The target is a tick transposon protein from Rhipicephalus.

Target sequence: MYYPPPHKPLNREDAVAWRQLQNNSFSCLYILHLFHPAQYPSYCLYCGANPTVYHCTWECPQPQGYRPIPSPSHSSWETALTSSEPQEQRRLIQRARGVARPNGALN

Starting nanobody, numbered sequentially along the chain: QVKLQESGGGLVQPGGSLRLSCASSVPLSSFLLMGWYRQAPGKQRELVAGILFDGETNYADSVKGRFTISRDDAKNTVFLQMNSLTTEDTAVYYCNAYRNEGSRLLEYWGQGTQVTVSS

Here is the predicted structure of the unmutated complex.
């Protein structure tokens, strides 16, 4: 899928984050658990499910501080990542940082 | 299609060394995590060493100080240098990697290379 250039009129940090979401460079607790099983739990800190970026950012039914996404799916997540609207891009970046960071996202 | 291919296994005497290689069909920068696992007969597969996307490494306690994981991005290859080998290191060693593809985190494994430490 072609992703349009998202960095107009995003600031530099947000443009990097948007690209990381699109290019799968956003880390997550699941990857950290695989890397160091004794140090990191294998479950979402909010709901106990598998703590992937997709789960923590989009699928999780109990996101702390954010509304759950209605009817979440892989296809709706991937569609959201094709947005060319800067305010939608910023909302998703902020959500990914705010929901996924407590679950080990380092971006 | 992502493919991982191990090489460098074989028979070695106790105290010897081997270097395992894992060649990737895609750039290593596309992976969030790469690593080596091993499985001895009658045992569960266990993590040996991992290297995170930022270069941080982790090792199983049983191999710390003897094994070193490293990567060569120009060759698309991850290595496991194994020194001071003992019979307890005898196992099939597997290369493994994780990357996101779209919204899904996908797991890739090599087919394994046998390491046998025997006098």
């Amino acid at each position: 899928m072609y992703y349009p250039p998202p960095h107009k009129p995003l600031n530099r940090e947000d443009a990097v984050a948007w690209r990381q979401l699109q290019n799968n460079s956003f880390s997550c607790l699941y990857i950290l658990h695989l890397f160091h099983p004794a140090q990191y739990p294998s479950y979402c800190l909010y709901c106990g499910a598998n703590p992937t970026v997709y789960h923590c950012t989009w699928e999780c039914p109990q996101p702390q501080g954010y509304r759950p996404i209605p009817s979440p799916s892989h296809s709706s997540w991937e569609t959201a990542l094709t947005s060319s609207e800067p305010q939608e891009q910023r909302r998703l970046i902020q959500r990914a940082r705010g929901v996924a960071r407590p679950n080990g996202a380092l971006n | 299609q992502v493919k991982l291919q191990e090489s460098g296994g074989g028979l070695v005497q106790p105290g010897g060394s081997l270097r395992l290689s894992c060649a990737s069909s895609v750039p290593l920068s596309s992976f969030l995590l790469m690593g080596w696992y091993r499985q001895a007969p009658g045992k569960q597969r266990e993590l040996v060493a991992g290297i995170l996307f930022d270069g941080e490494t982790n090792y199983a306690d049983s191999v710390k100080g003897r094994f070193t994981i490293s990567r060569d991005d120009a060759k698309n290859t991850v290595f496991l240098q194994m020194n001071s080998l003992t019979t307890e290191d005898t196992a099939v060693y597997y290369c493994n990697a994780y990357r996101n593809e779209g919204s899904r985190l996908l797991e890739y494994w090599g087919q394994g290379t046998q390491v046998t430490v025997s006098s």

All structures and effects on binding here are computed predictions, not measurements.

The first step flags G to F at binder position 50 as probably looser in predicted binding than the parent sequence, meaning the best design so far. G50, in CDR2, only grazes target F35. With phenylalanine the binder cannot be placed reliably, perhaps because the ring has no room.

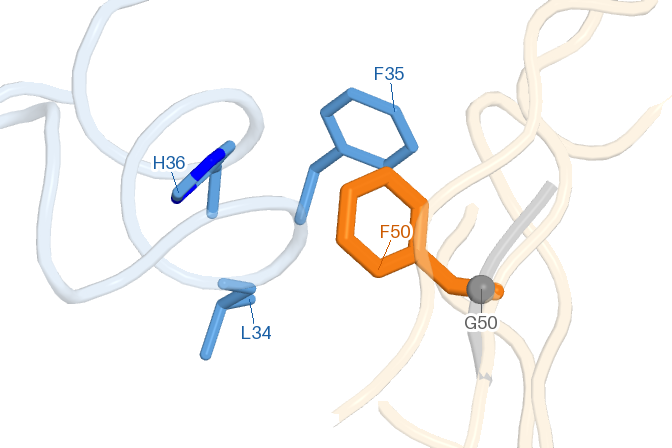
G to F at position 50, overlaid on the parent pose, with the old residue gray, the new orange, and target L34, F35 and H36 blue. In every panel, a dashed line is a polar contact in that particular model; some don't hold up in repeat predictions, and the text doesn't count them.

With Y to I at position 98, the binder is predicted to underperform the parent sequence. Y98, in CDR3, rests against target I31 and L34. Isoleucine leaves the docking uncertain, which suggests that a shorter, branched side chain cannot replace the ring.

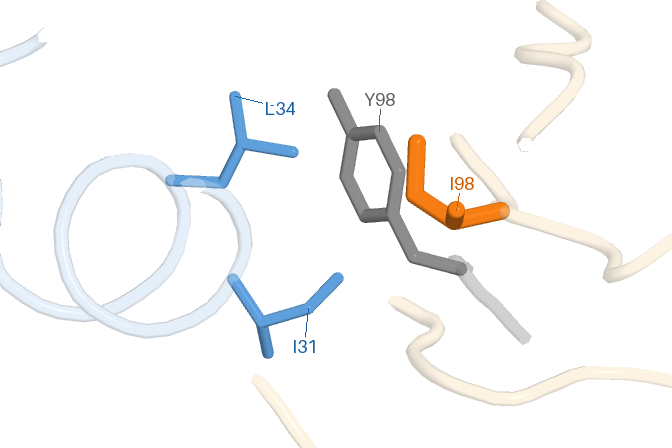
Y to I at position 98, beside target I31 and L34.

The predicted consequence of N to G at position 100 is strengthened binding. N100 hydrogen-bonds to target N24, whereas glycine only brushes N23 and N24, and binder S103 loses contact with target Y54. However, the backbone of binder R104 gains a hydrogen bond to N24, so glycine may let CDR3 settle differently. The swap is kept.

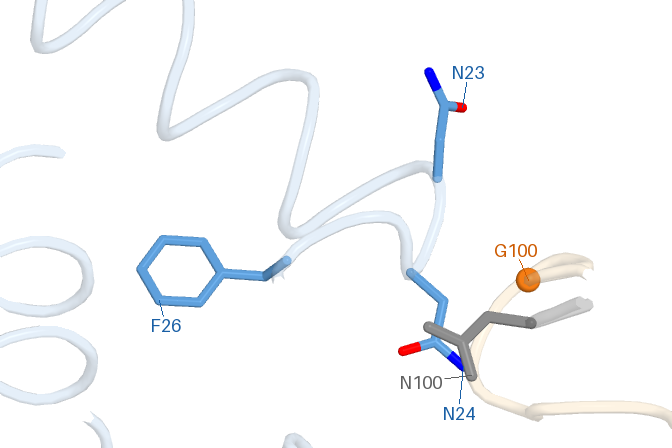
N to G at position 100, beside target N23, N24 and F26.

The next step flags L to Y at position 105 as probably tighter in the model. Leucine touches target Y30 and I31. Tyrosine keeps both, reaches target C28 and T52, and hydrogen-bonds to N24, as suits a large ring with a polar tip. Nearby, binder S103 trades packing on target E78 for Y54, and binder R104 loses its hydrogen bond to target H74. Y105 is carried forward.

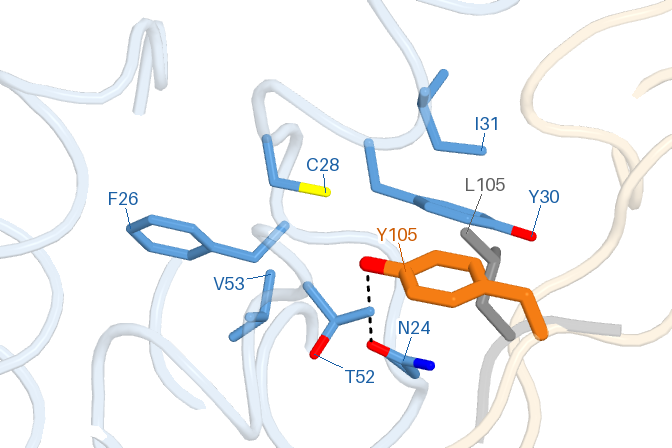
L to Y at position 105, among target N24, C28, Y30, I31 and T52.

With L to G at position 33, I to L at 51 and L to P at 52, the binder is predicted to fall far below the parent sequence. No dependable complex emerges. Binder L33 and L52 both cover target F35, so losing that hydrophobic cover is a plausible cause, though the swaps cannot be separated.

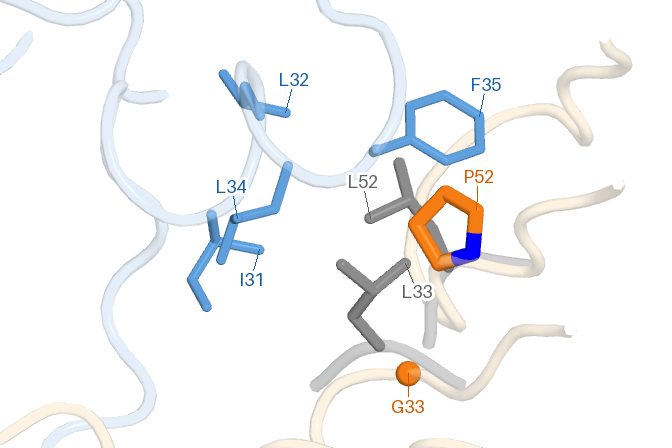
L to P at position 52 and L to G at 33, overlaid on the parent pose near target L34 and F35.

The expected consequence of N to K at position 58 is greatly weakened binding. N58, in CDR2, hydrogen-bonds to target H36 and the backbone of F35. Lysine keeps the F35 contacts but loses H36, and binder L47 and Y98 part from target P37 and I31, respectively. A new bond from binder E56 to H36 apparently cannot replace the compact amide's fit.

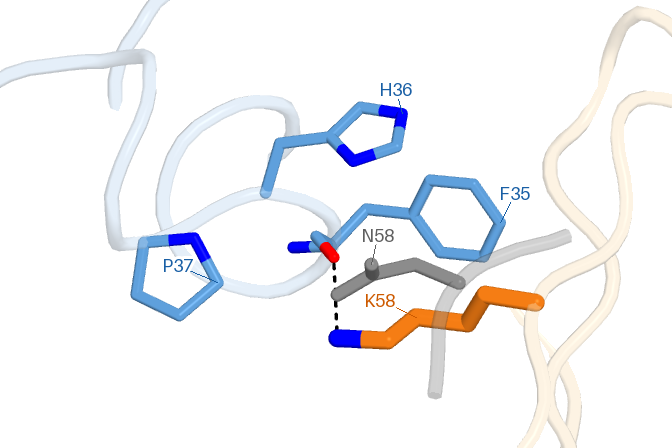
N to K at position 58, beside target F35, H36 and P37.

Together, L to E at position 32, L to F at 52 and N to D at 58 are flagged as probably far looser in the model, with no trustworthy placement. Charge beside target I31, extra bulk against F35 and the loss of the amide's hydrogen-bond donor could each contribute.

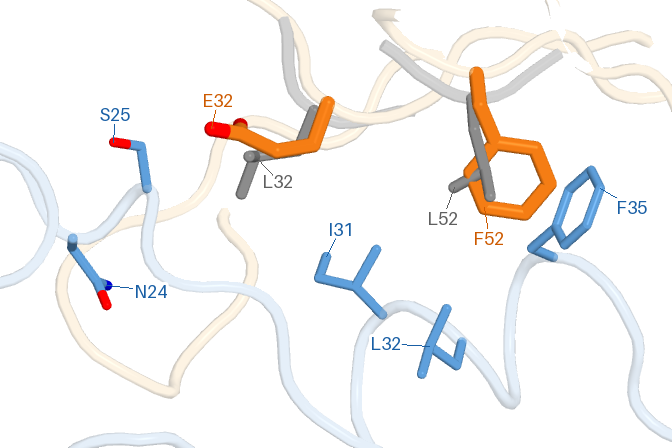
L to E at position 32 and L to F at 52, overlaid on the parent pose near target S25, I31 and F35.

With G to L at position 100, S to R at 103 and Y to L at 105, the binder is predicted to trail the parent sequence badly, and its position becomes uncertain. The step removes two favorable residues and replaces the small serine beside target Y54 and H74, possibly crowding CDR3.

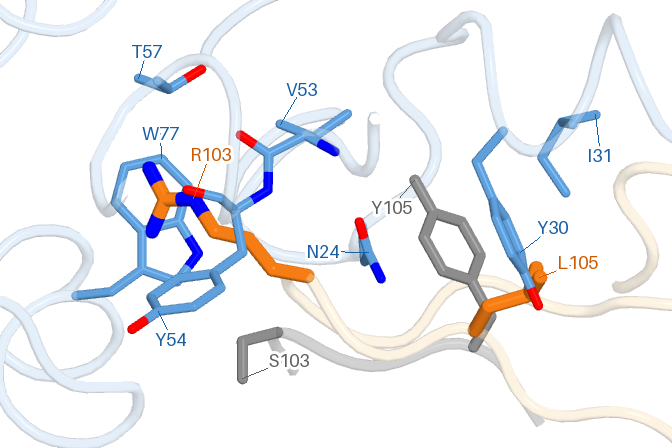
Y to L at position 105 and S to R at 103, overlaid on the parent pose near target Y30, I31 and Y54.

For L to N at position 52, the computed consequence is much weaker binding. Leucine lies against target F35, while asparagine yields no convincing complex. The two are similar in size, so this site probably needs a nonpolar side chain.

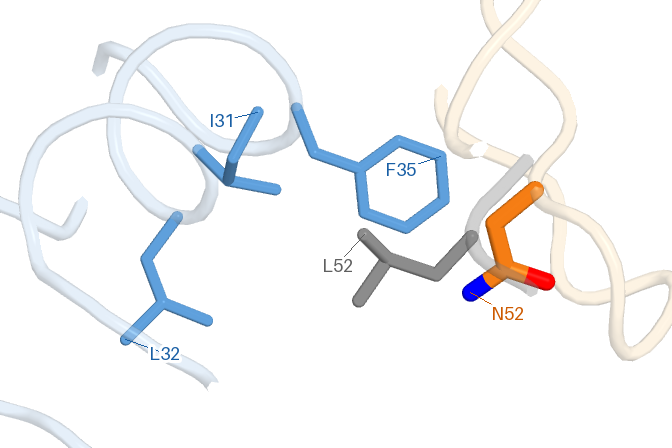
L to N at position 52, beside target I31, L32 and F35.

The swap of L to F at position 33 registers as probably looser in the prediction. Either residue meets target L34 and F35 from CDR1, but binder Y98 shifts from target I31 to Y30, and framework L47 loses target P37. The larger ring may nudge the surrounding interface out of place.

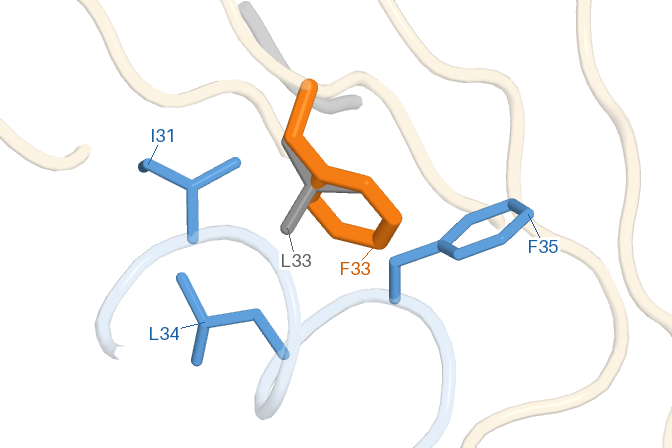
L to F at position 33, beside target I31, L34 and F35.

With L to Y at position 32, the binder is expected to underperform the parent sequence. Both side chains touch target S25 and I31, so the contacts do not explain the difference.

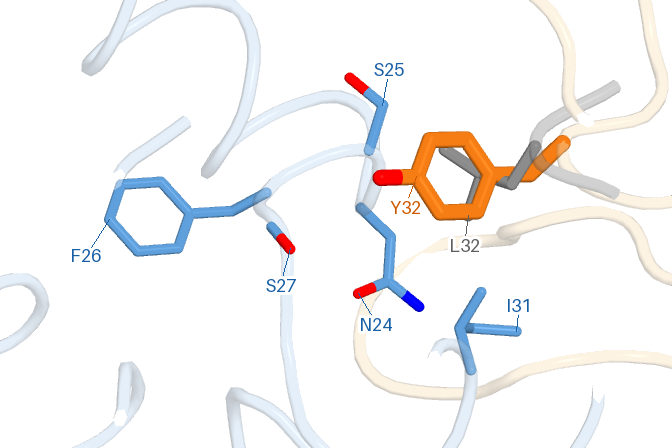
L to Y at position 32, beside target S25 and I31.

The modelled consequence of S to G at position 103 is weakened binding. Serine sits against target Y54 and hydrogen-bonds to H74, whereas glycine only skims this surface. The small hydroxyl side chain seems to help anchor CDR3.

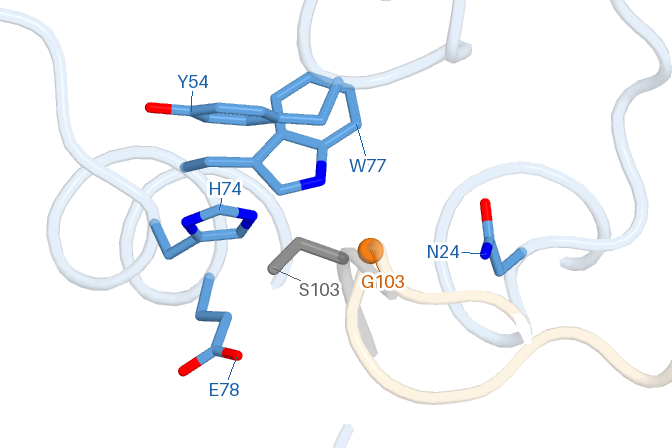
S to G at position 103, near target Y54, H74, W77 and E78.

Combining G to N at position 100, S to P at 103 and Y to L at 105 is flagged as probably far looser in the model, with no reliable docking. This amounts to the starting design with P103. Besides undoing both gains, it removes serine's hydroxyl and backbone NH, which may cost hydrogen bonds near target H74 and E78.

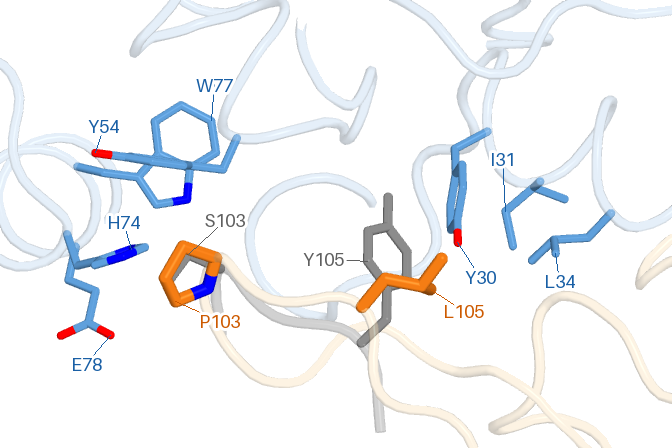
Y to L at position 105 and S to P at 103, near target Y30, I31, H74 and E78.

With I to L at position 51, G to R at 102 and Y to P at 105, the binder is predicted to do far worse than the parent sequence. Position 51 stays peripheral, and R102 gains target M1, Y3 and a salt bridge to E78. Yet P105 retains only target Y30 and I31, while binder S103 and R104 lose their hydrogen bonds to target H74 and N24. These losses seem to outweigh the new charge pair.

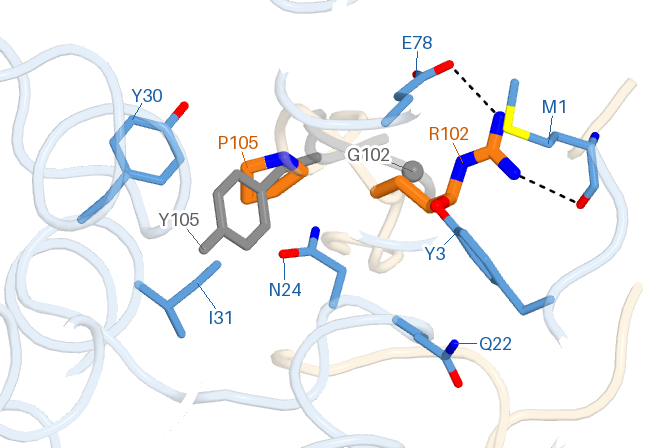
Y to P at position 105 and G to R at 102, near target M1, Y3, Y30, I31 and E78.

For L to M at position 52, T to I at 57 and G to K at 102, the predicted consequence is strengthened binding. Flexible, nonpolar M52 keeps target F35 and adds I31, which binder Y98 releases. Position 57 still hardly reaches F35. Binder K102 and S103 now both pack against target E78, whose negative charge should suit lysine. All three swaps are kept, though this step cannot apportion the credit.

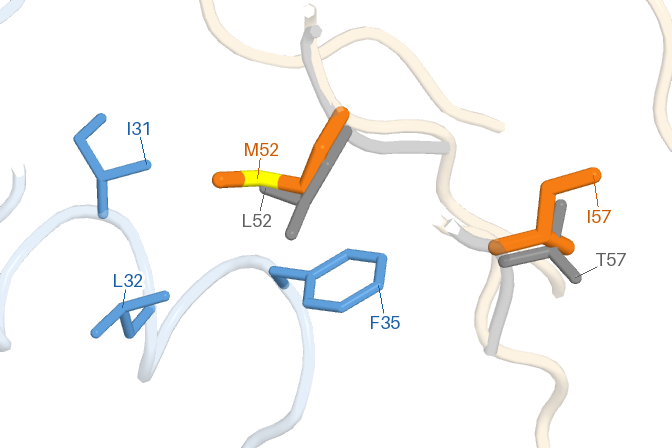
L to M at position 52 and T to I at 57, beside target I31, L32 and F35.

Together, L to F at position 32, E to L at 56 and Y to F at 105 register as probably far looser in the prediction. In the parent sequence, L32 meets target S25 and I31, E56 meets target F35, and Y105 still touches target N24, though without its earlier hydrogen bond. The variant has no credible placement, leaving the cause unresolved.

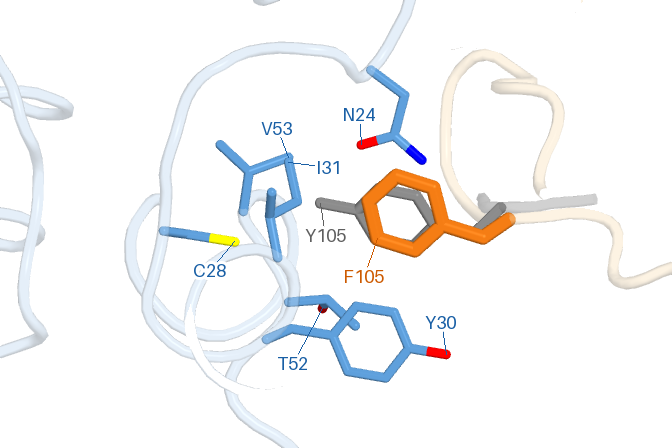
Y to F at position 105, among target N24, Y30, I31 and T52.

With K to G at position 102, the binder is predicted to underperform the parent sequence. Packing against target E78 dwindles to a glancing touch. Because M52 and I57 remain, this reversal isolates a contribution from lysine, plausibly through its reach and charge.

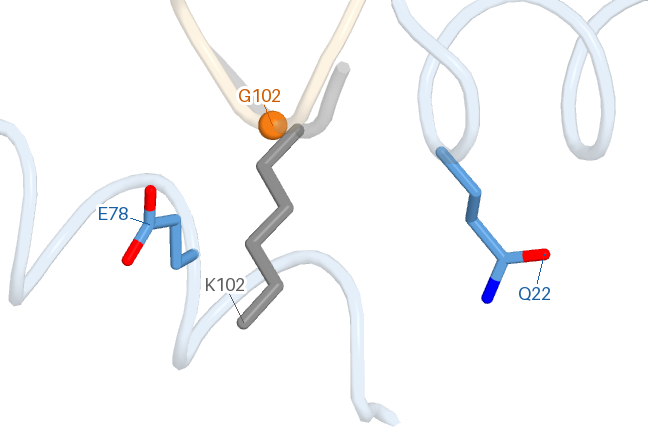
K to G at position 102, beside target Q22 and E78.

The best design carries M52, I57, G100, K102 and Y105, has a confidently modelled interface, and is predicted to bind far better than the start: QVKLQESGGGLVQPGGSLRLSCASSVPLSSFLLMGWYRQAPGKQRELVAGIMFDGEINYADSVKGRFTISRDDAKNTVFLQMNSLTTEDTAVYYCNAYRGEKSRYLEYWGQGTQVTVSS

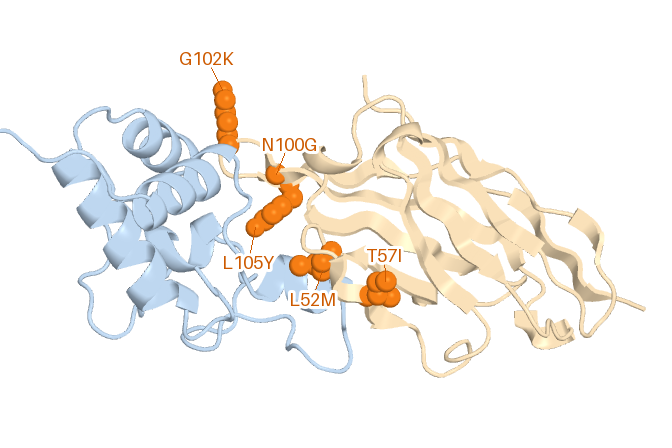
The final complex, with the target pale blue, the binder pale orange and the changed side chains as orange spheres.

The predictions favor a binder that covers target I31, L34 and F35 with fitted hydrophobic side chains: leucine at binder positions 32 and 33, methionine or leucine at 52, and the tyrosine ring at 98. Beside this patch, they favor the short amide of binder N58 bonding to target F35 and H36. In CDR3 they prefer glycine at 100, lysine at 102 against target E78, serine at 103 bonding to target H74 and E78, and tyrosine at 105 spanning target N24, Y30, I31 and T52.

They disfavor the aromatic swaps tried at binder positions 32, 33 and 50, polar asparagine at 52, lysine at 58, isoleucine at 98 and glycine at 102 or 103. Proline at 52, 103 or 105 also merits caution, although each appears only alongside other swaps.